A binder for this site on the Mis18-alpha-like protein of Zophobas morio has to satisfy several kinds of chemistry at once. One part of the surface is a helix that mixes charged and greasy side chains. Another is built from strands and loops, where aromatic and aliphatic groups lie among polar ones. The problem is to cover the nonpolar patches without leaving their polar neighbors short of partners.

Target sequence: MLTTNEESPVDLVTSKDELVSQAPTPIVFQCKNCRVIIGDSFQWVSNNETLNLITLQALSRVVEVSNIMETSRDGEDIGSTFFVLNCGKCRSFLGRKYITSSRELDSLRDLYSLDVSAIDSYQLGTFLIEDGQQTNFKATPSVCSLHTQQLKMERVLLTLNERISNLKEKLEKLKSTVELRRSKRISLN

Starting binder, a helical miniprotein of 88 residues: SDEDARQVAAYERAIDEYEALGSPAEQERYYRSLMPPPQDIFYELYLARRANGGRLPQAEALRILRRLRAEQERRYERFMNLLMGRGR

This is the structural model for those sequences.
């Protein structure tokens, strides 16, 4: 019998699976006031230490986005416009969804920026015994969430790379064909 | 190290798998399933490999891998410092 039990789901390892298994476990973000889950680090894009923000590309549906546009009156984001993010369960302030911003803050536009002081965080699968409370903030973040604004650009670049790839492949095949035809022509002459 | 070389080989196999997919939609799903952090290293190695017209010399691939991992480590440190804050 040559049809072996060569692969079960548990025993199958692809190159993709090998790479992903090395990724850190995600962090869960909760509203500090009511503890409802509002997002996770899988959606993490960037952080701004001066504004005390972490920026995600998506949040739980429990988070409500105000429909009243406000303008920042002070701080590093002065002049930027945004909608306020509120916890849908307890109504506490969670952060801002920037609509317009300065050039330095352009990367925050149309993303969800949570105020670190308004949230608690917890890494799935970690358990710290020391004082029990510390664990909500110990986490290994996803490093690849560098630039959510670049996410859209990366999708375009990925598509363009695929097109360039396909064109290069077609050119190589055509080049090989032309060289073969030229070789035949020379030898017949 | 030997571990770095194994990681480069794993990325190279992943790029081979990616290129063998039959449609852009399948390739996009493959790329997204990598998830950060490996997604970033995959992306940079893929671009470098395409620019080279074939597999990179191992020394170049190792340099890219190590640079991105060092950058990832620095960003992780900044992220954790922010999350821990002074009100820890």
């Amino acid at each position: 019998m040559l049809t072996t039990n060569e692969e079960s789901p548990v025993d199958l390892v692809t190159s993709k699976d090998e790479l992903v298994s090395q990724a850190p476990t995600p962090i869960v973000f909760q509203c500090k006031n009511c503890r409802v889950i509002i997002g996770d680090s899988f959606q993490w894009v960037s952080n701004n230490e001066t504004l005390n923000l972490i920026t995600l590309q998506a949040l739980s549906r429990v988070v409500e986005v105000s429909n009243i546009m406000e303008t920042s009156r002070d701080g590093e984001d002065i002049g930027s416009t945004f909608f306020v993010l509120n916890c849908g369960k307890c109504r506490s302030f969670l952060g801002r969804k920037y609509i317009t911003s300065s050039r330095e803050l352009d990367s925050l536009r149309d993303l969800y920026s949570l105020d670190v002081s308004a949230i608690d965080s917890y890494q799935l699968g970690t358990f710290l015994i020391e004082d029990g409370q510390q664990t909500n903030f110990k986490a290994t973040p996803s490093v690849c969430s560098l630039h959510t604004q670049q996410l859209k650009m990366e999708r375009v670049l990925l598509t363009l790379n695929e097109r360039i790839s396909n064109l290069k492949e077609k050119l190589e095949k055509l080049k090989s064909t032309v060289e073969l035809r030229r070789s035949k022509r020379i030898s017949l002459n | 190290s030997d571990e770095d070389a194994r990681q480069v080989a794993a990325y190279e196999r992943a790029i081979d798998e990616y290129e063998a997919l039959g449609s852009p939609a399948e390739q996009e799903r493959y790329y997204r399933s990598l998830m950060p952090p490996p997604q970033d290293i995959f992306y940079e190695l893929y671009l470098a490999r395409r620019a080279n017209g074939g597999r990179l010399p191992q020394a170049e691939a190792l340099r890219i891998l190590r640079r991105l991992r060092a950058e990832q480590e620095r960003r992780y440190e900044r992220f954790m410092n922010l999350l821990m804050g002074r009100g820890r």

At the outset, the binder's first two helices lie against the target's Ser15 to Leu19, while its fourth helix meets the target's Ile27, Phe29, Trp44 and Ile54. All structures and outcomes here are predictions from computation, and none has been checked by experiment. Each design is made from the best design so far and compared with it.

With M84F, predicted affinity for the target improves. Met84, on the binder's fourth helix, has no lasting contact, whereas the phenylalanine rests against the target's Ile27 and Ser121. The binder also shifts, bringing its Pro36 onto the target's Trp44, so the benefit may come from the new placement as well as from the ring. The mutation is kept.

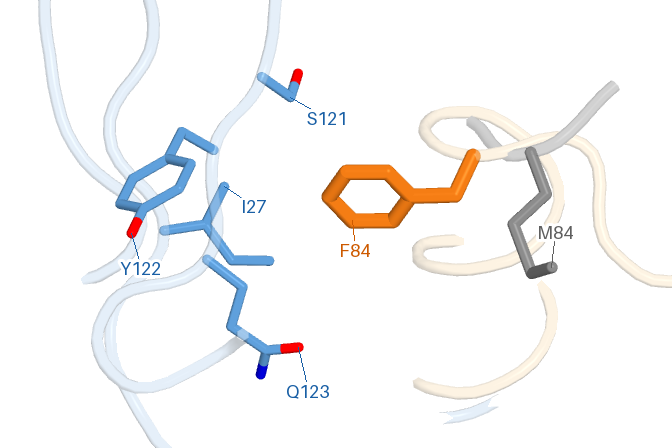
M84F near the target's Ile27 and Ser121, with the old binder overlaid on the new pose, the old side chain gray, the new one orange and target residues blue. Throughout, dashed lines are the polar contacts of just the one model drawn; the text goes by what most predictions agree on, which may be fewer bonds.

The modelled effect of L82F is unfavorable for binding. Leu82, also on the fourth helix, touches the target's Val116, and the ring extends to Asn47, Glu49, Asn52, Leu53 and Ile54 as well. However, the binder's Phe79 loses the target's Ile27. Two bulky rings a helical turn apart may compete for room, and Leu82 stays.

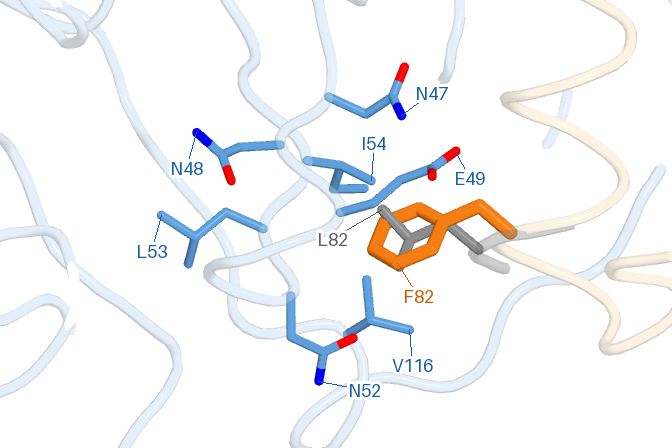
L82F among the target's Asn47, Glu49, Ile54 and Val116.

If Q7R is made, binding is predicted to be comparable. On the binder's first helix, glutamine and arginine both merely graze the target's Gln22, so the positive charge seems to find little to do. The mutation is not adopted.

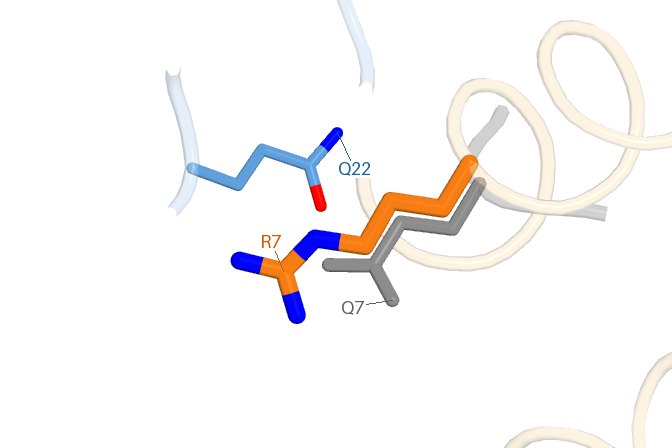
Q7R beside the target's Gln22.

Q7E leaves predicted affinity about where it was. The glutamate gives up even the faint contact with the target's Gln22. Tolerance of either charge suggests that this position contributes little here, and Gln7 remains.

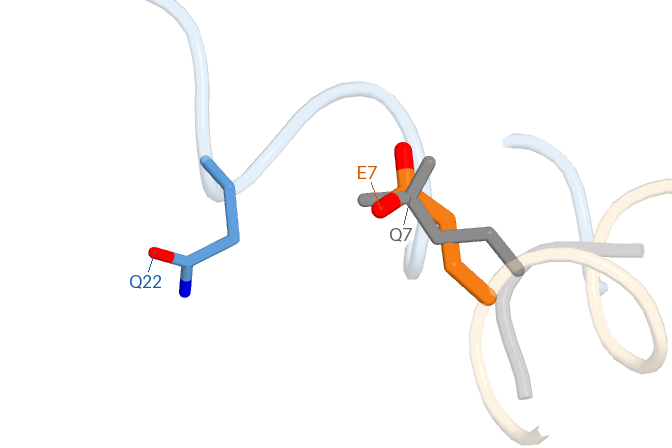
Q7E and the target's Gln22.

Together, P38S, F79L and G87N are computed to favor binding. Leu79 retains the target's Trp44 and Ile54 but releases Ile27, Phe29 and Ser41. Ser38, on the third helix, meets the target's Leu19 as proline did, and position 87, in the tail, stays clear of the target. Meanwhile the binder's Met35 and Pro36 gain the target's Ala23 and Gln43, respectively. A smaller residue at 79 may let the binder settle differently, though no mutation can be credited alone. All three are carried forward.

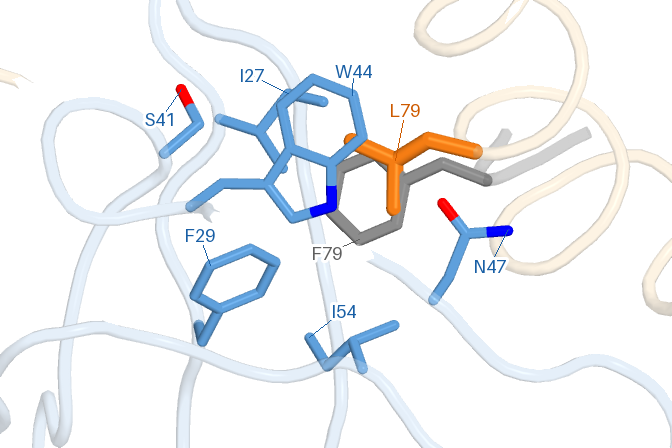
F79L with the target's Ile27, Phe29, Trp44 and Ile54.

If A10T, L82M, L83M and R86M are combined, binding is expected to be poorer. Thr10 adds a hydrogen bond to the target's Glu18, and position 86 remains out of contact. Met82 trades the target's Val116 for Asn52, while Met83 trades Ile27 for Ile119. Flexible methionines may cost more to hold in place than branched leucines, but the cause is not isolated. The set is dropped.

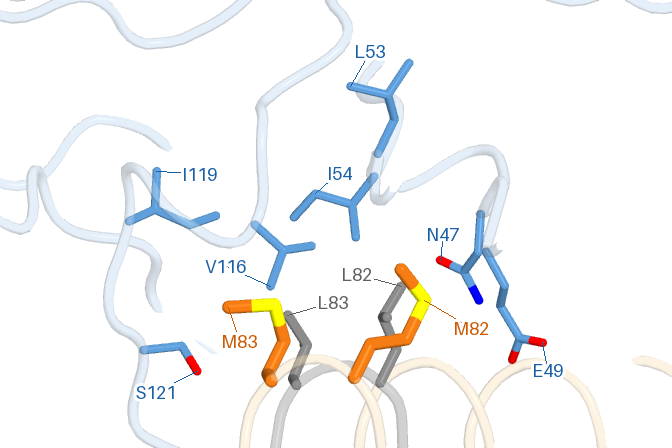
L82M and L83M near the target's Asn47, Ile54, Val116 and Ile119.

With Q7R, Q58P, M80K and L82F, modelled affinity rises. Phe82 adds the target's Asn52 and Ile54 to the leucine's contacts, while the binder's Leu79 and Leu83 withdraw from Ile54. Lys80 only brushes the target's Ile27, which methionine lay against. Arg7 meets the target's Gln22 as before, and position 58 is away from the interface. L82F was unfavorable beside Phe79, so Leu79 may have made room for it, although the accompanying mutations could also explain the gain. This becomes the best design so far.

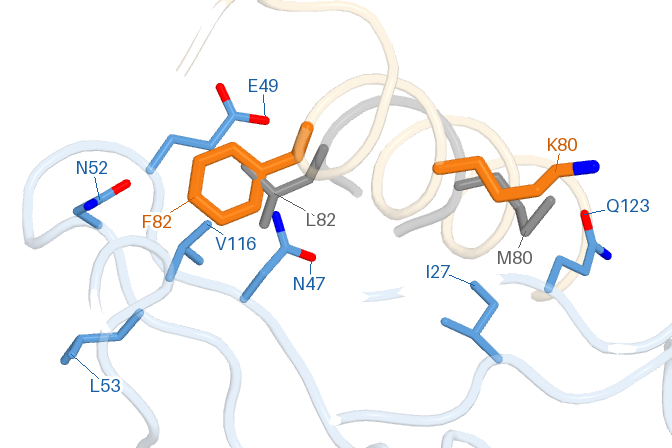
L82F and M80K with the target's Ile27, Asn47, Asn52 and Val116.

The combination E17D, S38N, R69E and R75Q is predicted to work against binding. On the fourth helix, Gln75 still lies on the target's Trp44 but lacks arginine's hydrogen bond to the Val45 backbone. The shorter Asp17 keeps a hydrogen bond to the target's Ser15 but loses the one to its backbone. Asn38 and Glu69 sit closer against the target's Leu19 and Gln22, respectively, yet the binder shifts and its Met35 leaves the target's Val20 and Ala23. Shorter polar side chains may fall short of backbone partners, and none of these mutations is kept.

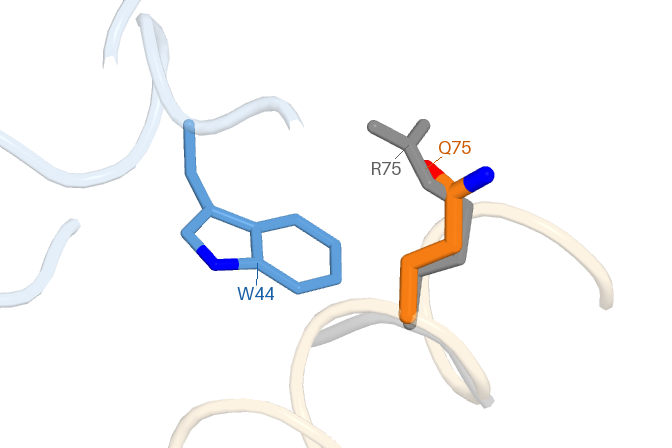
R75Q beside the target's Trp44, with the old binder overlaid on the new pose.

If R7Q, Y30W and F84M are made, predicted binding is far poorer. Gln7 and Trp30 preserve the contacts with the target's Gln22 and Lys16, respectively, but Met84 abandons the target's Ile27, Ser121 and Tyr122. This agrees with the earlier preference for phenylalanine over methionine, although the larger ring at 30 may share the blame. The design is discarded.

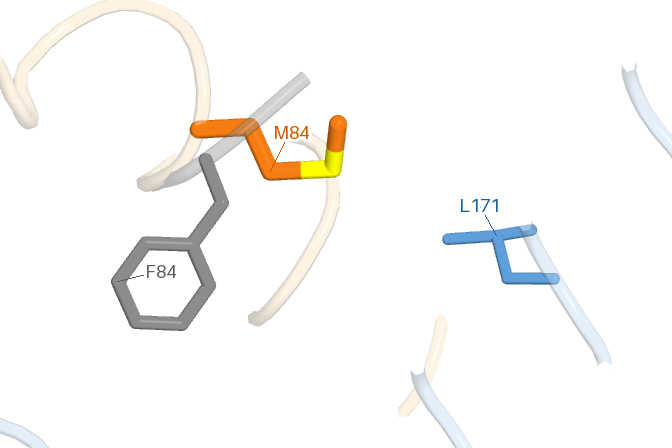
F84M and the target's Leu171, with the old binder overlaid on the new pose.

P37S raises the predicted affinity. Pro37, on the third helix, only skims the target's Trp44, and serine has no stable contact at all. Next door, the binder's Ser38 settles onto the target's Leu19, while the backbone of binder Arg32 loses a hydrogen bond to the target's Gln57. The contacts do not clearly explain the gain, though removing a rigid proline may relax the local backbone. Ser37 is kept.

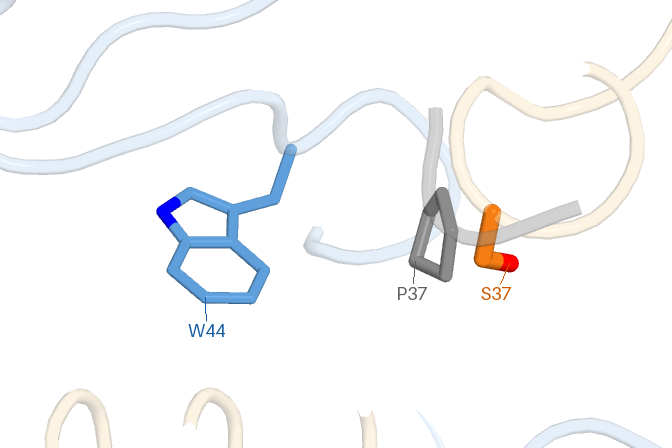
P37S near the target's Trp44.

The computed effect of S33W on binding is unfavorable. Ser33, on the second helix, hydrogen-bonds to the target's Lys16. Tryptophan instead lies against the target's Lys16 and Val20, and the binder's Leu34 and Arg69 lose hydrogen bonds to the target's Gln57 and Gln22, respectively. The added bulk apparently does not repay the lost polar pairing, so serine stays.

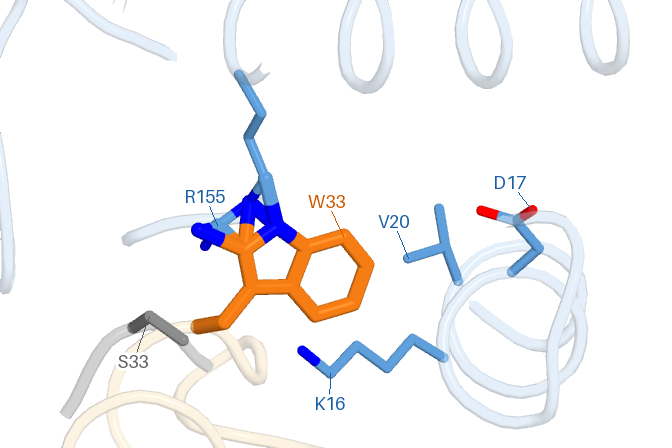
S33W beside the target's Lys16 and Val20.

If P36V, S38G, R75P and L83D are introduced, binding is expected to be far poorer. No reliable pose emerges, so only the former contacts can be described. Pro36 nestled against the target's Gln43 to Val45 and Gln57, Ser38 against Leu19, Arg75 against Trp44, and Leu83 against Ile27, Phe29 and Val116. Proline and glycine can destabilize helices, and aspartate is costly to bury among hydrocarbons, so several causes are plausible. The set is rejected.

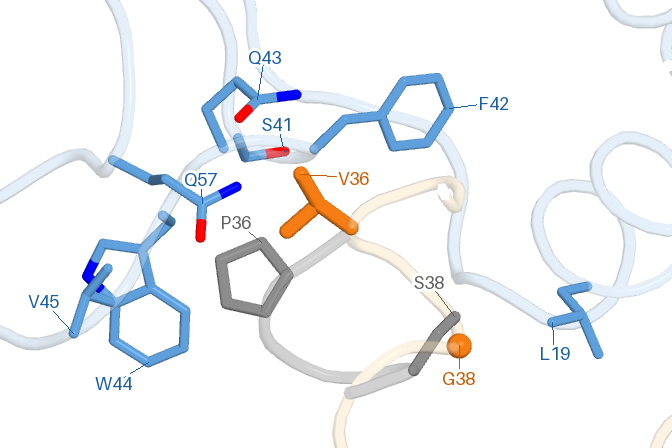
P36V and S38G overlaid on the earlier design's pose, near the target's Leu19, Gln43, Trp44 and Gln57.

With A10R, L79F and F82Y, modelled affinity falls sharply. Phe79 regains the target's Ile27, Phe29 and Ser41. Tyr82 touches the target's Trp44 and hydrogen-bonds to Asn47, but leaves Glu49, Asn52, Ile54 and Val116. Arg10 reaches the target's Leu12 backbone and Ser15, and as the binder shifts, its Tyr11 leaves the target's Leu19 and its Arg13 loses a salt bridge to the target's Glu18. Rings at both 79 and 82 again look crowded, though Arg10 could also be responsible. Nothing is retained.

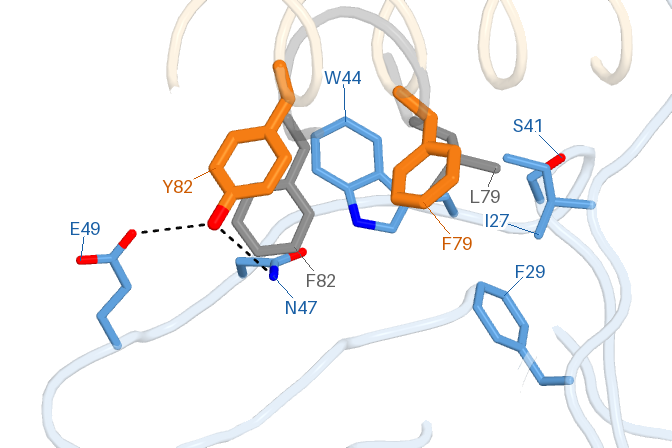
L79F and F82Y near the target's Phe29, Trp44 and Asn47, with the old binder overlaid on the new pose.

R7Y, A10R and M35S together have an unfavorable predicted effect. Tyr7 adds a hydrogen bond to the target's Ser21, and Arg10 leans on the target's Glu18. In the loop after the second helix, however, Met35 spanned the target's Val20, Ala23 and Phe42, whereas serine hardly reaches Phe42. Lost nonpolar cover may outweigh the gains, although Arg10 is again a suspect. These mutations are set aside.

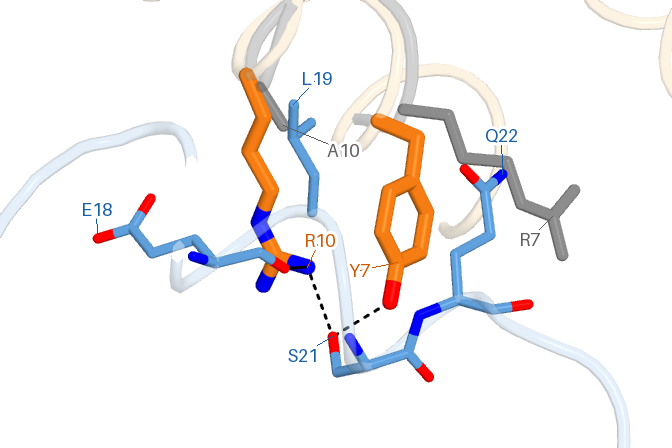
R7Y and A10R with the target's Glu18, Ser21 and Gln22.

If Y30F, R69T and F82L are made, modelled binding is weaker. Phe30 meets the target's Lys16 as tyrosine did, but Thr69 loses arginine's hydrogen bond to the target's Gln22 backbone. Leu82 keeps the target's Asn47 and Val116 while giving up Glu49, Asn52 and Ile54. Either loss of reach could matter, and the best design so far stands.

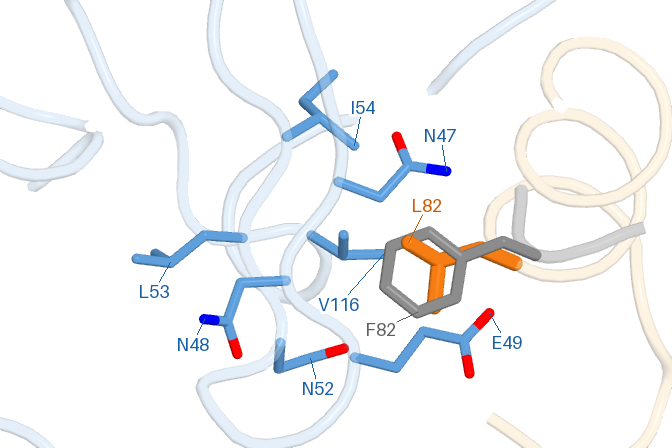
F82L among the target's Asn47, Asn52, Ile54 and Val116.

Y76R greatly lowers predicted affinity. Tyr76, on the fourth helix, lies against the target's Pro24 and Ile27 and hydrogen-bonds to the Thr25 backbone. Arginine preserves the Pro24 contact and the hydrogen bond but loses Ile27. The binder shifts, its Leu83 leaving the target's Phe29 and its Arg69 releasing the target's Gln22. The flat ring probably seats this helix in a way that a flexible, charged chain cannot, and tyrosine stays.

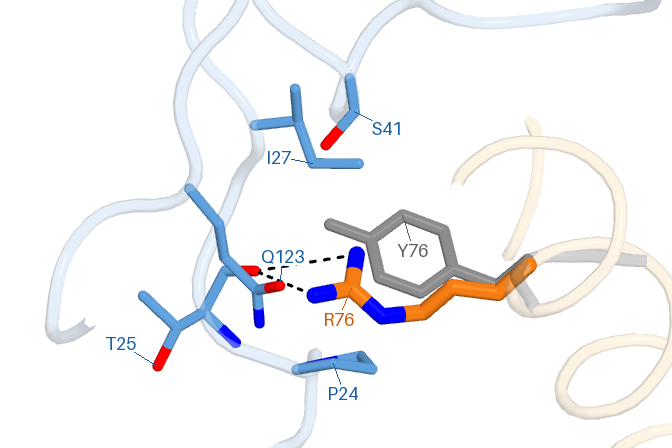
Y76R near the target's Pro24, Thr25 and Ile27, with the old binder overlaid on the new pose.

The modelled effect of F84L is roughly neutral for binding. Leucine makes none of the ring's contacts with the target's Ile27, Ser121 and Tyr122, but the binder's Leu79 now touches Ile27 and its Tyr76 hydrogen-bonds to that residue's backbone. These neighbors may compensate, so the ring seems dispensable, and the contacts leave unclear why methionine fared worse. Phe84 remains.

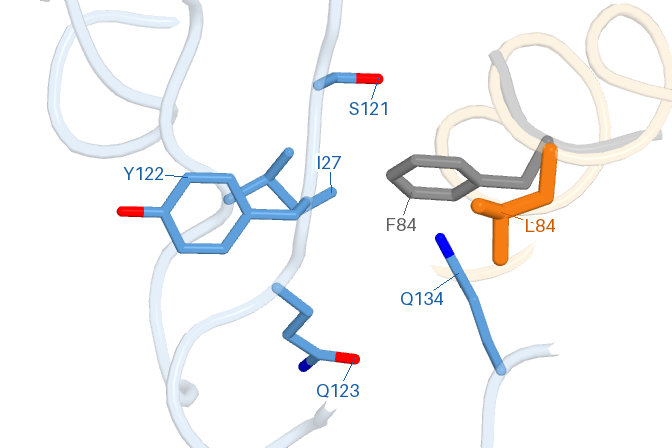
F84L near the target's Ile27, Ser121 and Tyr122.

The best design overall carries Q7R, P37S, P38S, Q58P, F79L, M80K, L82F, M84F and G87N. It is predicted to bind far better than the starting design, with a confidently modelled interface.

Final sequence: SDEDARRVAAYERAIDEYEALGSPAEQERYYRSLMPSSQDIFYELYLARRANGGRLPPAEALRILRRLRAEQERRYERLKNFLFGRNR

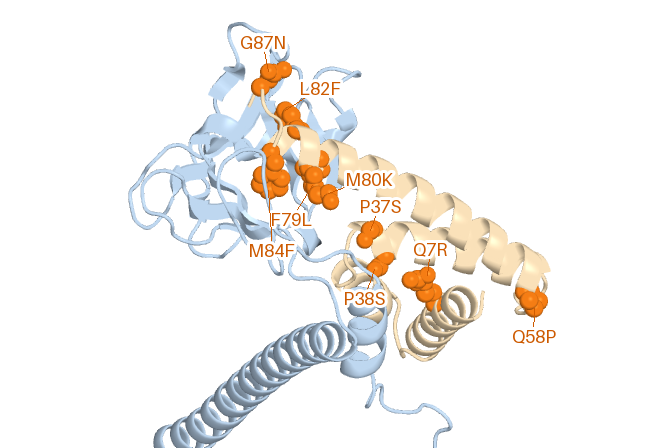
The final complex, with the target pale blue, the binder pale orange and side chains that differ from the start as orange spheres.

Against this target, the predictions favor a fourth helix that covers the target's Ile27, Phe29, Trp44, Ile54 and Val116 with well-fitted, largely nonpolar side chains. The clearest evidence supports tyrosine at binder position 76, and phenylalanine or leucine at 84. Mutations made in groups also point to leucine at 79 and 83, with phenylalanine at 82. In the binder's middle, Met35 and Pro36 supply nonpolar cover, and serine is preferred to proline at 37.

The favored design also retains polar anchors, pairing binder Arg13, Glu17 and Ser33 with the target's Glu18, Ser15 and Lys16, respectively, while binder Arg69 and Arg75 reach the target's backbone. The predictions discourage arginine at 76, tryptophan at 33 and methionine at 84. Less certainly, they argue against rings at both 79 and 82, arginine at 10, a charge at 83 and proline at 75. Extra contacts at one position are worth little if they unseat the rest of the interface.